# A nanobody against a MarR family regulator from Thermoprotei

The starting design was a 115-residue nanobody that lay against its target, a MarR family transcriptional regulator from Thermoprotei, using all three CDR loops and part of its framework. The structures and the changes in binding described here were predicted by computation, and none was measured. Numbering is sequential along each chain and follows no antibody scheme.

Target sequence: MGDRRKQYPDLSDEEYKVLTYFMSNVSVGEILAVRELESIMGLKEPRRIIESLIEKGYIERGSGCYNLSRKKFPRS

Starting nanobody: QVQLQESGGGLVQAGGSLRLSCAVSGIDISDDFVYWYRQAPGKQRELVAIIFEDDKIAYADSAKGRFTISRDNTKNTVYLQMDNLKPEDTAVYYCNALEPYGGYWGQGTQVTVSS

Structure prediction before any mutation:
């Protein structure tokens, strides 16, 4: 287990998987994100996990998309 | 600073093979995730394959059975072996990591599959 996982002890393994998905591509359309999280990352109800991350402030909802929080993850 | 450089694309006939490379600097890929994406004209960039920090691997349905992701930690490089290529695989292919948070989409490497 890499050191990055330890930085998010408040996240379940599924939440961590979803967070890493958005870390690699910081803005993804809702339909595509749900499809990829389900079909590629094997998550059964990815919308529920995304909503949990939104509640915790890691993900932000945009217009038809999900965004990695700029507040928690400033871009350089 | 993390940098990723894609190479290995080209023009190939349907049924052919290509091996893409993603050379990484600024991080040690043995401890991190590396992703392959592709983008065809007029389409959203889509995920093709992931190699996770624990060496587990995931593929998009379009890639399963035909593409193989692997890494060589001594060269800090990730590969995408693409076999049995189809015209619908035509796209620019990009690699990316978790840091900087989606900040570098390089030029990618063009894969063109003719029928």
């Amino acid at each position: 287990m890499g050191d990055r996982r330890k930085q998010y002890p408040d996240l379940s393994d599924e939440e961590y998987k979803v967070l890493t998905y958005f870390m690699s591509n910081v803005s993804v359309g809702e339909i595509l994100a749900v499809r990829e999280l389900e079909s590629i990352m094997g998550l059964k109800e990815p919308r529920r996990i995304i909503e949990s991350l939104i509640e915790k402030g890691y993900i932000e909802r945009g217009s038809g998309c999900y965004n990695l929080s700029r507040k928690k993850f400033p871009r350089s | 600073q993390v940098q990723l450089q894609e190479s290995g694309g080209g023009l190939v006939q349907a049924g052919g093979s290509l091996r893409l490379s993603c050379a990484v600097s600024g991080i040690d890929i043995s401890d991190d995730f590396v992703y392959w994406y592709r983008q065809a004209p007029g389409k959203q960039r889509e995920l093709v394959a992931i190699i996770f920090e624990d060496d587990k691997i995931a593929y998009a349905d379009s890639a399963k059975g035909r593409f193989t992701i692997s890494r060589d930690n001594t060269k800090n490089t990730v590969y995408l072996q693409m076999d049995n290529l189809k015209p619908e695989d035509t796209a620019v292919y990009y690699c990316n990591a978790l840091e900087p948070y989606g900040g570098y989409w390089g030029q990618g490497t063009q894969v063109t599959v003719s029928s």

At the centre, the nanobody's Phe33, Tyr35, Tyr37, Asn96 and Leu98 met the target's helical stretch from Tyr16 to Ser24. On one side, its Leu47 and CDR2 covered the target's Ile40 and Met41. On the other, its Tyr101 rested on a hydrophobic patch formed by the target's Met23, Leu68 and Phe73. The binder's Asp32 and Glu99 both made salt bridges to the target's Arg4.

## The loops around the target's Arg4 and Met23

The first variant, p.Pro100Asn, left predicted binding essentially unchanged. Neither proline nor asparagine at this CDR3 position kept steady contact with the target, and the loop apparently did not need proline's rigidity. The starting design remained the running best.

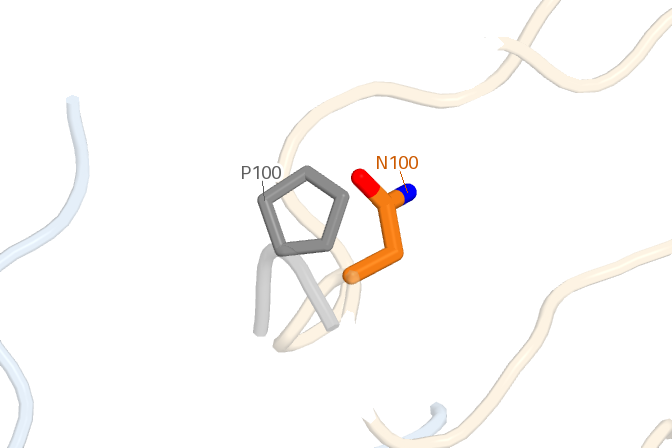
The p.Pro100Asn site, with no target residue near enough to draw; in the close-ups the old side chain is gray, the new one orange and target residues blue. Each close-up shows one of several predicted models, with close polar atoms joined by dashes; some don't hold up in repeat predictions, and the text doesn't count them.

With p.Glu99Ser + p.Tyr101Met, the ranking again stayed about level, and the pair was not kept. Ser99 gave up the salt bridge to the target's Arg4, and Met101 left the hydrophobic patch. A new hydrogen bond from the binder's Glu53 to the target's Tyr16 may have compensated, or the lost contacts may have mattered less than their appearance suggested.

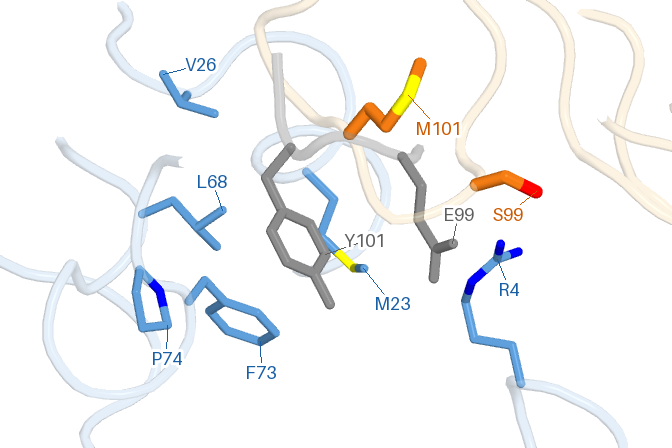
The p.Glu99Ser + p.Tyr101Met mutations with the target's Arg4, Met23, Leu68 and Phe73.

The variant p.Asp32Ser + p.Leu98Met ranked worse. Neutral Ser32 in CDR1 lost the salt bridge to the target's Arg4, while Met98 in CDR3 kept the target's Arg4 and Met23 but lost Thr20. The binder's Tyr35 gained contacts with the target's Tyr21, but those with Leu32 and Met41 disappeared, suggesting a shift of the whole nanobody. Either mutation could have been responsible.

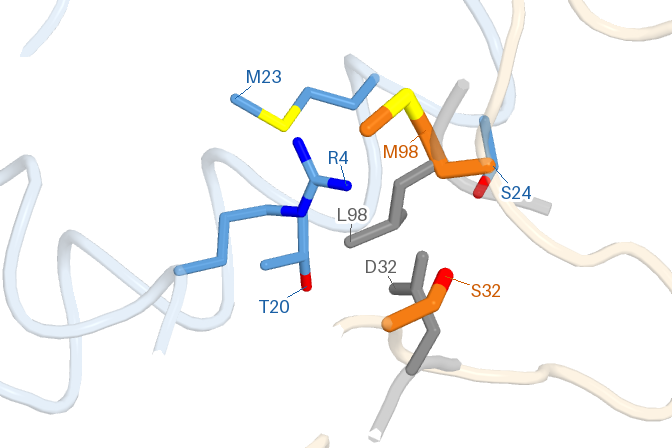
The p.Asp32Ser + p.Leu98Met mutations with the target's Arg4, Thr20, Met23 and Ser24.

Predicted binding was also reduced by p.Glu53Thr + p.Leu98Trp. Glu53 in CDR2 had only brushed the target's N-terminal residues and Tyr16, and threonine made no lasting contact. Trp98 lost the target's Thr20, and the binder's Glu99 salt bridge and Gly102 backbone hydrogen bond to Met23 went too. The bulky indole may have displaced CDR3.

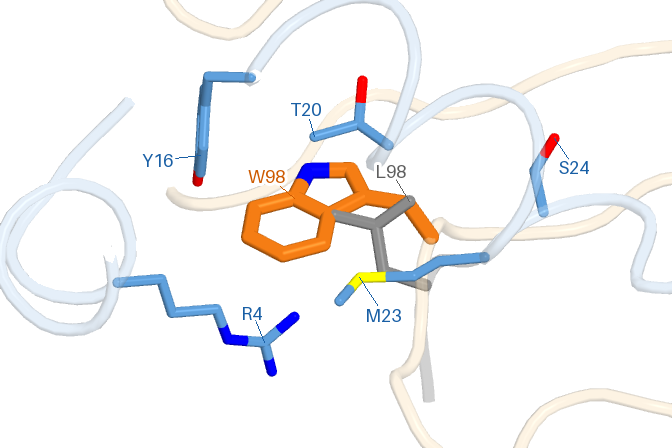
The p.Leu98Trp mutation with the target's Arg4, Tyr16, Thr20, Met23 and Ser24.

## The CDR2 flank and the central helix

On its own, p.Ile57Thr improved predicted binding and became the running best. Neither side chain at this CDR2 position had steady contact with the target, and the only change was that the binder's Glu99 stopped packing against the target's Arg4 while keeping its salt bridge. A polar residue may suit the spot better, but the contacts did not explain the gain.

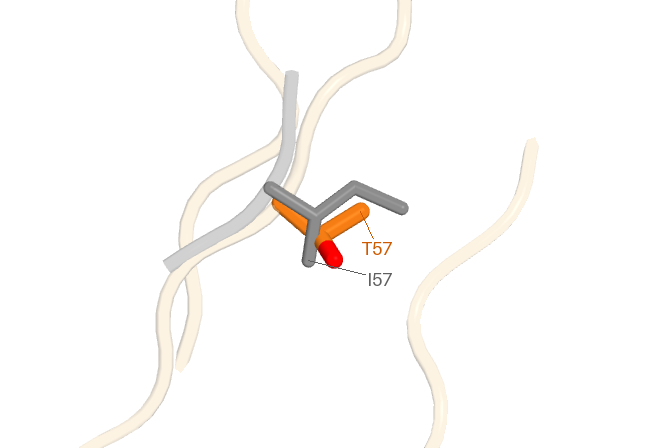
The p.Ile57Thr site, with no target residue near enough to draw.

Built on the Thr57 design, p.Phe33Trp + p.Leu98Phe ranked far worse, and the nanobody could no longer be placed reliably on the target. Phe33 had lain against the target's Tyr16 and Thr20, and Leu98 against Arg4, Thr20, Met23 and Ser24. Enlarging two side chains that faced the same helix plausibly overcrowded it.

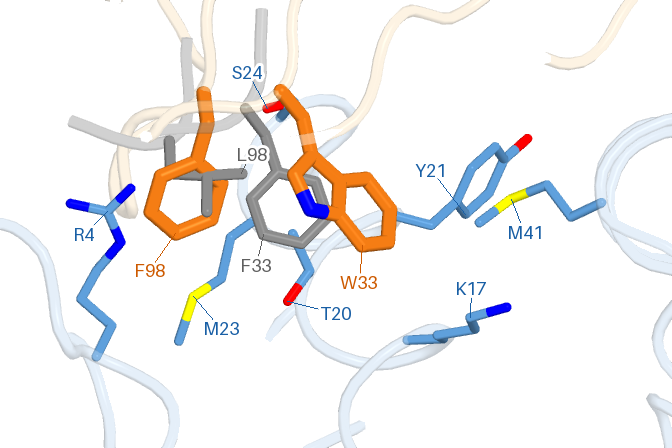
The p.Phe33Trp + p.Leu98Phe mutations with the target's Arg4, Lys17, Thr20, Met23 and Ser24.

For p.Asn96Tyr + p.Tyr101Ile, predicted binding was sharply reduced, again without a trustworthy model of the complex. The pair removed the asparagine that hydrogen-bonded to the backbone of the target's Ser24 and the ring that covered the hydrophobic patch. A tyrosine would be hard to fit where a short amide reached the backbone, although the two effects could not be separated.

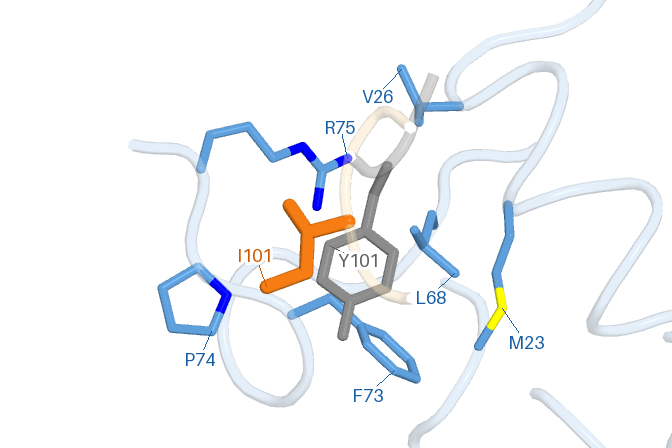
The p.Tyr101Ile mutation with the target's Met23, Val26, Leu68 and Phe73.

The combination p.Asp32Gln + p.Tyr101Leu ranked far worse than the running best. Leu101 still covered the target's Met23, Leu68 and Phe73, but uncharged Gln32 only grazed Arg4. Framework packing against the target's Asn25 and Glu36 was also lost. With the patch still occupied, the missing salt bridge was the likelier cause.

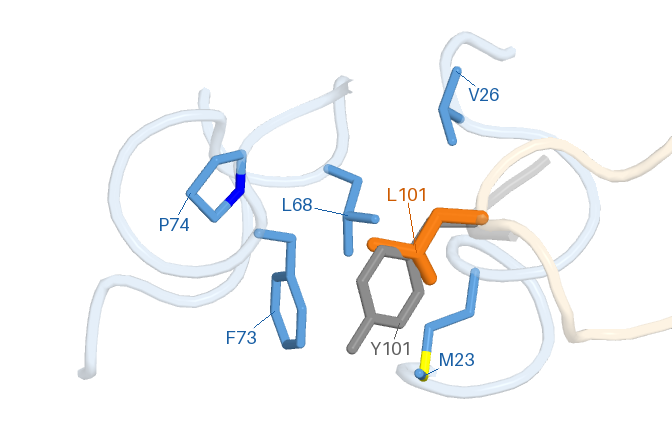
The p.Tyr101Leu mutation with the target's Met23, Val26, Leu68 and Phe73.

Made alone, p.Leu98Phe greatly reduced predicted binding. The ring kept the target's Arg4, Thr20 and Met23 but lost Ser24, which the binder's Asn96 now lay against. Further along CDR3, Tyr101 lost the target's Leu68 and Gly102 its hydrogen bond to Met23. This single mutation was enough for a large penalty, probably because the ring could not fit without moving the loop.

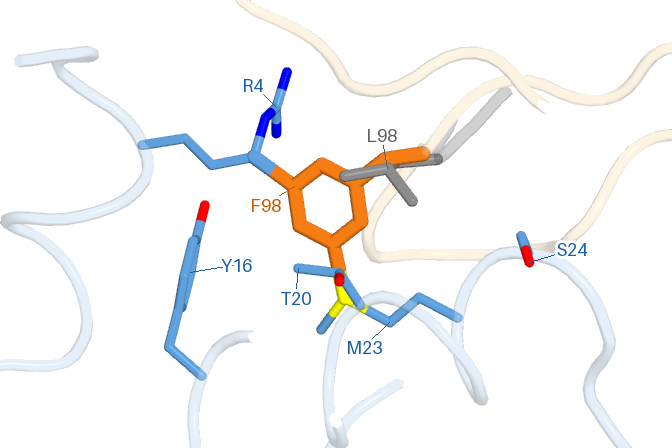
The p.Leu98Phe mutation with the target's Arg4, Tyr16, Thr20, Met23 and Ser24.

## The target's face from Tyr16 to Met41

The variant p.Phe33Ile + p.Ile50Phe ranked far worse. Ile33 kept the target's Thr20 but lost Tyr16, while Phe50 in CDR2 spread from Met41 onto Ile40. New contacts formed with the target's Tyr16, Lys17 and Asn25, yet the hydrogen bonds from the binder's Tyr35 to Thr20 and from its Asn96 to Ser24 broke. Extra contact at the margins apparently could not replace these central bonds.

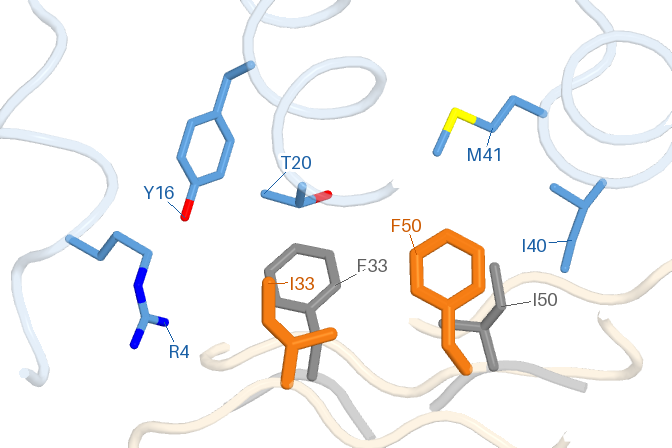
The p.Phe33Ile + p.Ile50Phe mutations with the target's Tyr16, Thr20, Ile40 and Met41.

With p.Phe33Asn + p.Phe52Tyr, predicted binding was improved, and both mutations joined Thr57 in the running best. Asn33 gave up the ring's packing and only skimmed the target's Thr20. In CDR2, Phe52 had by then only marginal contact with the target's Met41, whereas Tyr52 lay against Lys17. The binder's Glu99 regained its packing with Arg4, while Gly102 lost its hydrogen bond. Tyrosine suits a lysine neighbour, offering a ring for the aliphatic chain and a hydroxyl that tolerates polar surroundings, but neither mutation was tested alone.

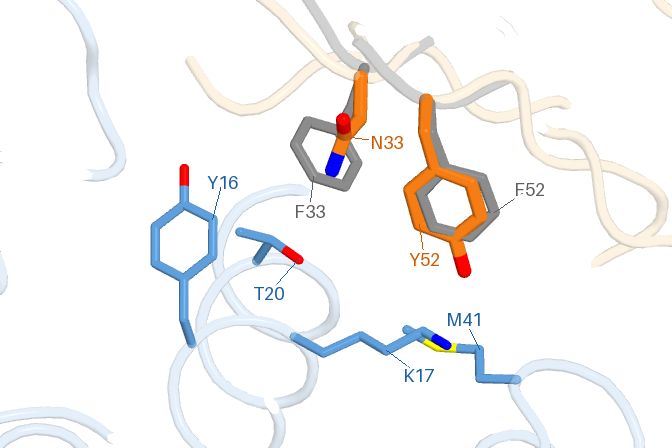
The p.Phe33Asn + p.Phe52Tyr mutations with the target's Tyr16, Lys17, Thr20 and Met41.

## CDR3 between the target's Arg4 and Phe73

In this background, p.Tyr101Leu ranked about the same and was not carried forward. Leucine kept the target's Met23, Leu68 and Phe73 and lost Arg75, while the binder's Leu98 picked up Ser24. The patch therefore seemed not to require an aromatic ring. This also pointed to p.Asp32Gln as the harmful half of the earlier pair, though the background differed.

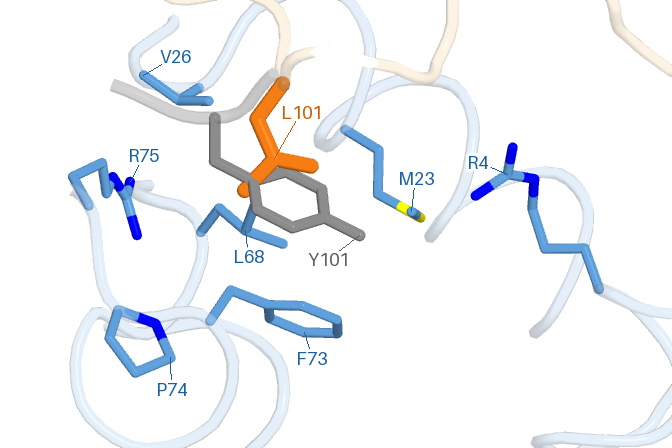
The p.Tyr101Leu mutation with the target's Met23, Leu68, Phe73 and Arg75.

Predicted binding was strongly reduced by p.Ala97Gln + p.Leu98Tyr, for which no dependable binding position emerged. Ala97 had sat just within reach of the target's Met23 and Ser24, beside Leu98 on Arg4, Thr20 and Met23. Both replacements added bulk, and the result fitted the poor showing of the other aromatics at position 98.

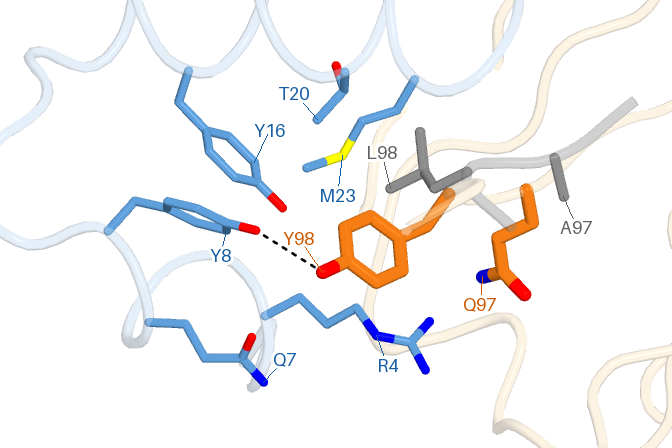
The p.Ala97Gln + p.Leu98Tyr mutations with the target's Arg4, Tyr16, Thr20 and Met23.

The variant p.Asp32Arg + p.Tyr101His ranked worse. Arg32 put a positive charge beside the target's Arg4, where a salt bridge had been. The more polar His101 left the hydrophobic patch and only brushed the target's Val26. The binder's Leu98 lost its packing as well, although Glu99 reached the target's Met23. Charge repulsion and the uncovered patch could both have contributed.

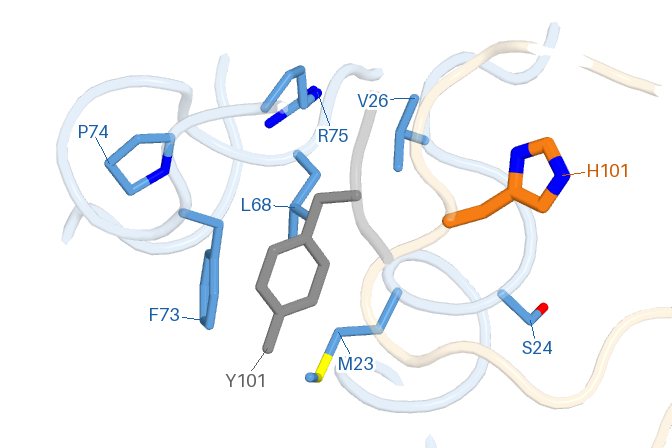
The p.Tyr101His mutation with the target's Met23, Val26, Leu68 and Phe73.

After p.Glu99Asp + p.Gly102Leu, predicted binding was about unchanged, so the running best stood. The shorter Asp99 lost the salt bridge to the target's Arg4, while the backbone of the binder's Leu98 gained a hydrogen bond to that arginine. Where glycine had been near the target's Val26 and Arg75, Leu102 took over Met23, Leu68 and Phe73 from the binder's Tyr101. One set of contacts seems to have been traded for a comparable one.

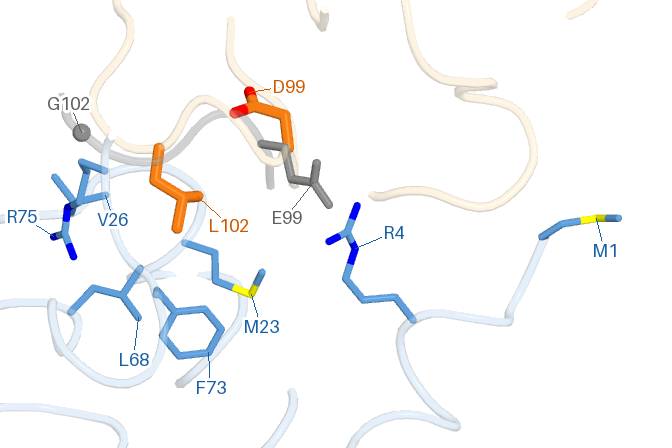
The p.Glu99Asp + p.Gly102Leu mutations with the target's Arg4, Met23, Leu68 and Phe73.

The pair p.Leu98Val + p.Pro100Asn ranked better and became the running best. The smaller valine kept the target's Arg4, Thr20 and Met23, and Asn100 touched Met23 only lightly. The target's Arg4 gained a backbone hydrogen bond from the binder's Asp31 and a salt bridge from its Glu53, and the binder's Tyr35 settled against Tyr21. Valine may have allowed a closer fit. Since p.Pro100Asn alone had been neutral in the starting design, valine was the likelier contributor, but it was never isolated.

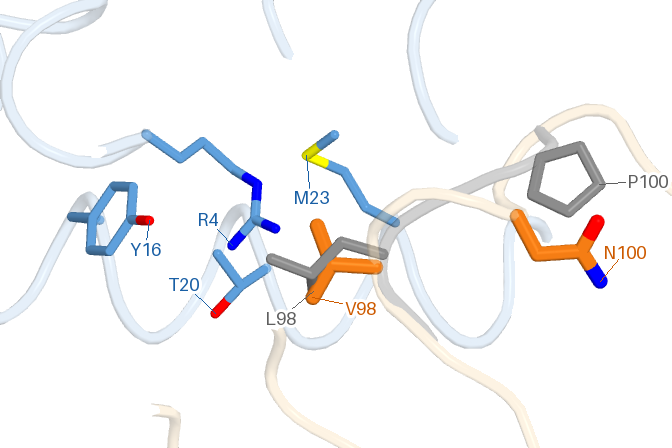
The p.Leu98Val + p.Pro100Asn mutations with the target's Arg4, Tyr16, Thr20 and Met23.

## The assembled interface

The best design overall carried p.Phe33Asn + p.Phe52Tyr + p.Ile57Thr + p.Leu98Val + p.Pro100Asn. It ranked far better than the start, and its interface was predicted with confidence.

Final nanobody: QVQLQESGGGLVQAGGSLRLSCAVSGIDISDDNVYWYRQAPGKQRELVAIIYEDDKTAYADSAKGRFTISRDNTKNTVYLQMDNLKPEDTAVYYCNAVENYGGYWGQGTQVTVSS

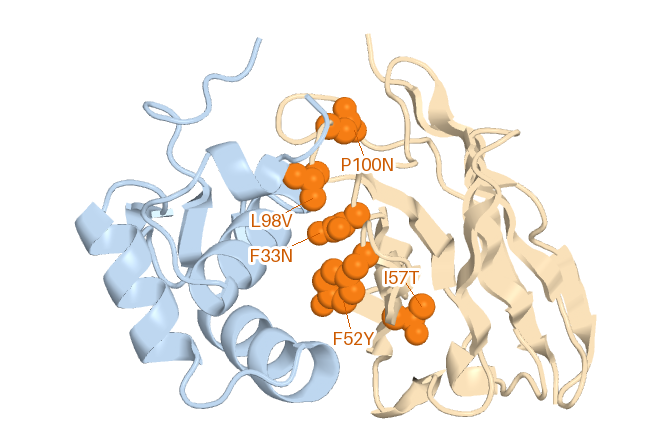
The whole final complex, with the target pale blue, the binder pale orange and the side chains that differ from the start as orange spheres.

## What this target wants from a binder

The predictions favored acidic residues around the target's Arg4, supplied by the binder's Asp32, Glu53 and Glu99, although Glu53 also lay near the like-charged Asp3 of the target. Every variant that replaced Asp32 ranked worse, always alongside a second mutation, whereas Glu99 was replaceable in both pairs tried.

Along the target's Thr20 to Ser24, they favored a compact aliphatic residue at binder position 98 and intact hydrogen bonds from Tyr35, Tyr37 and Asn96. Asn33 paired with Tyr52, the latter against the target's Lys17, was also preferred, as was Thr57 away from the contact surface.

The best design covered the target's Met23, Leu68 and Phe73 with Tyr101, but leucine at binder position 101 or 102 served about as well, and one variant tolerated losing that contact. The binder's Leu47, Ile50, Ala58 and Ala60 supplied aliphatic cover for the target's Ile40 and Met41, though only Ile50 was varied.

The clearest thing to avoid was an aromatic ring at binder position 98. With less certainty, the predictions also disfavored a neutral or positive residue at 32 and added bulk at 33, 50, 96 or 97.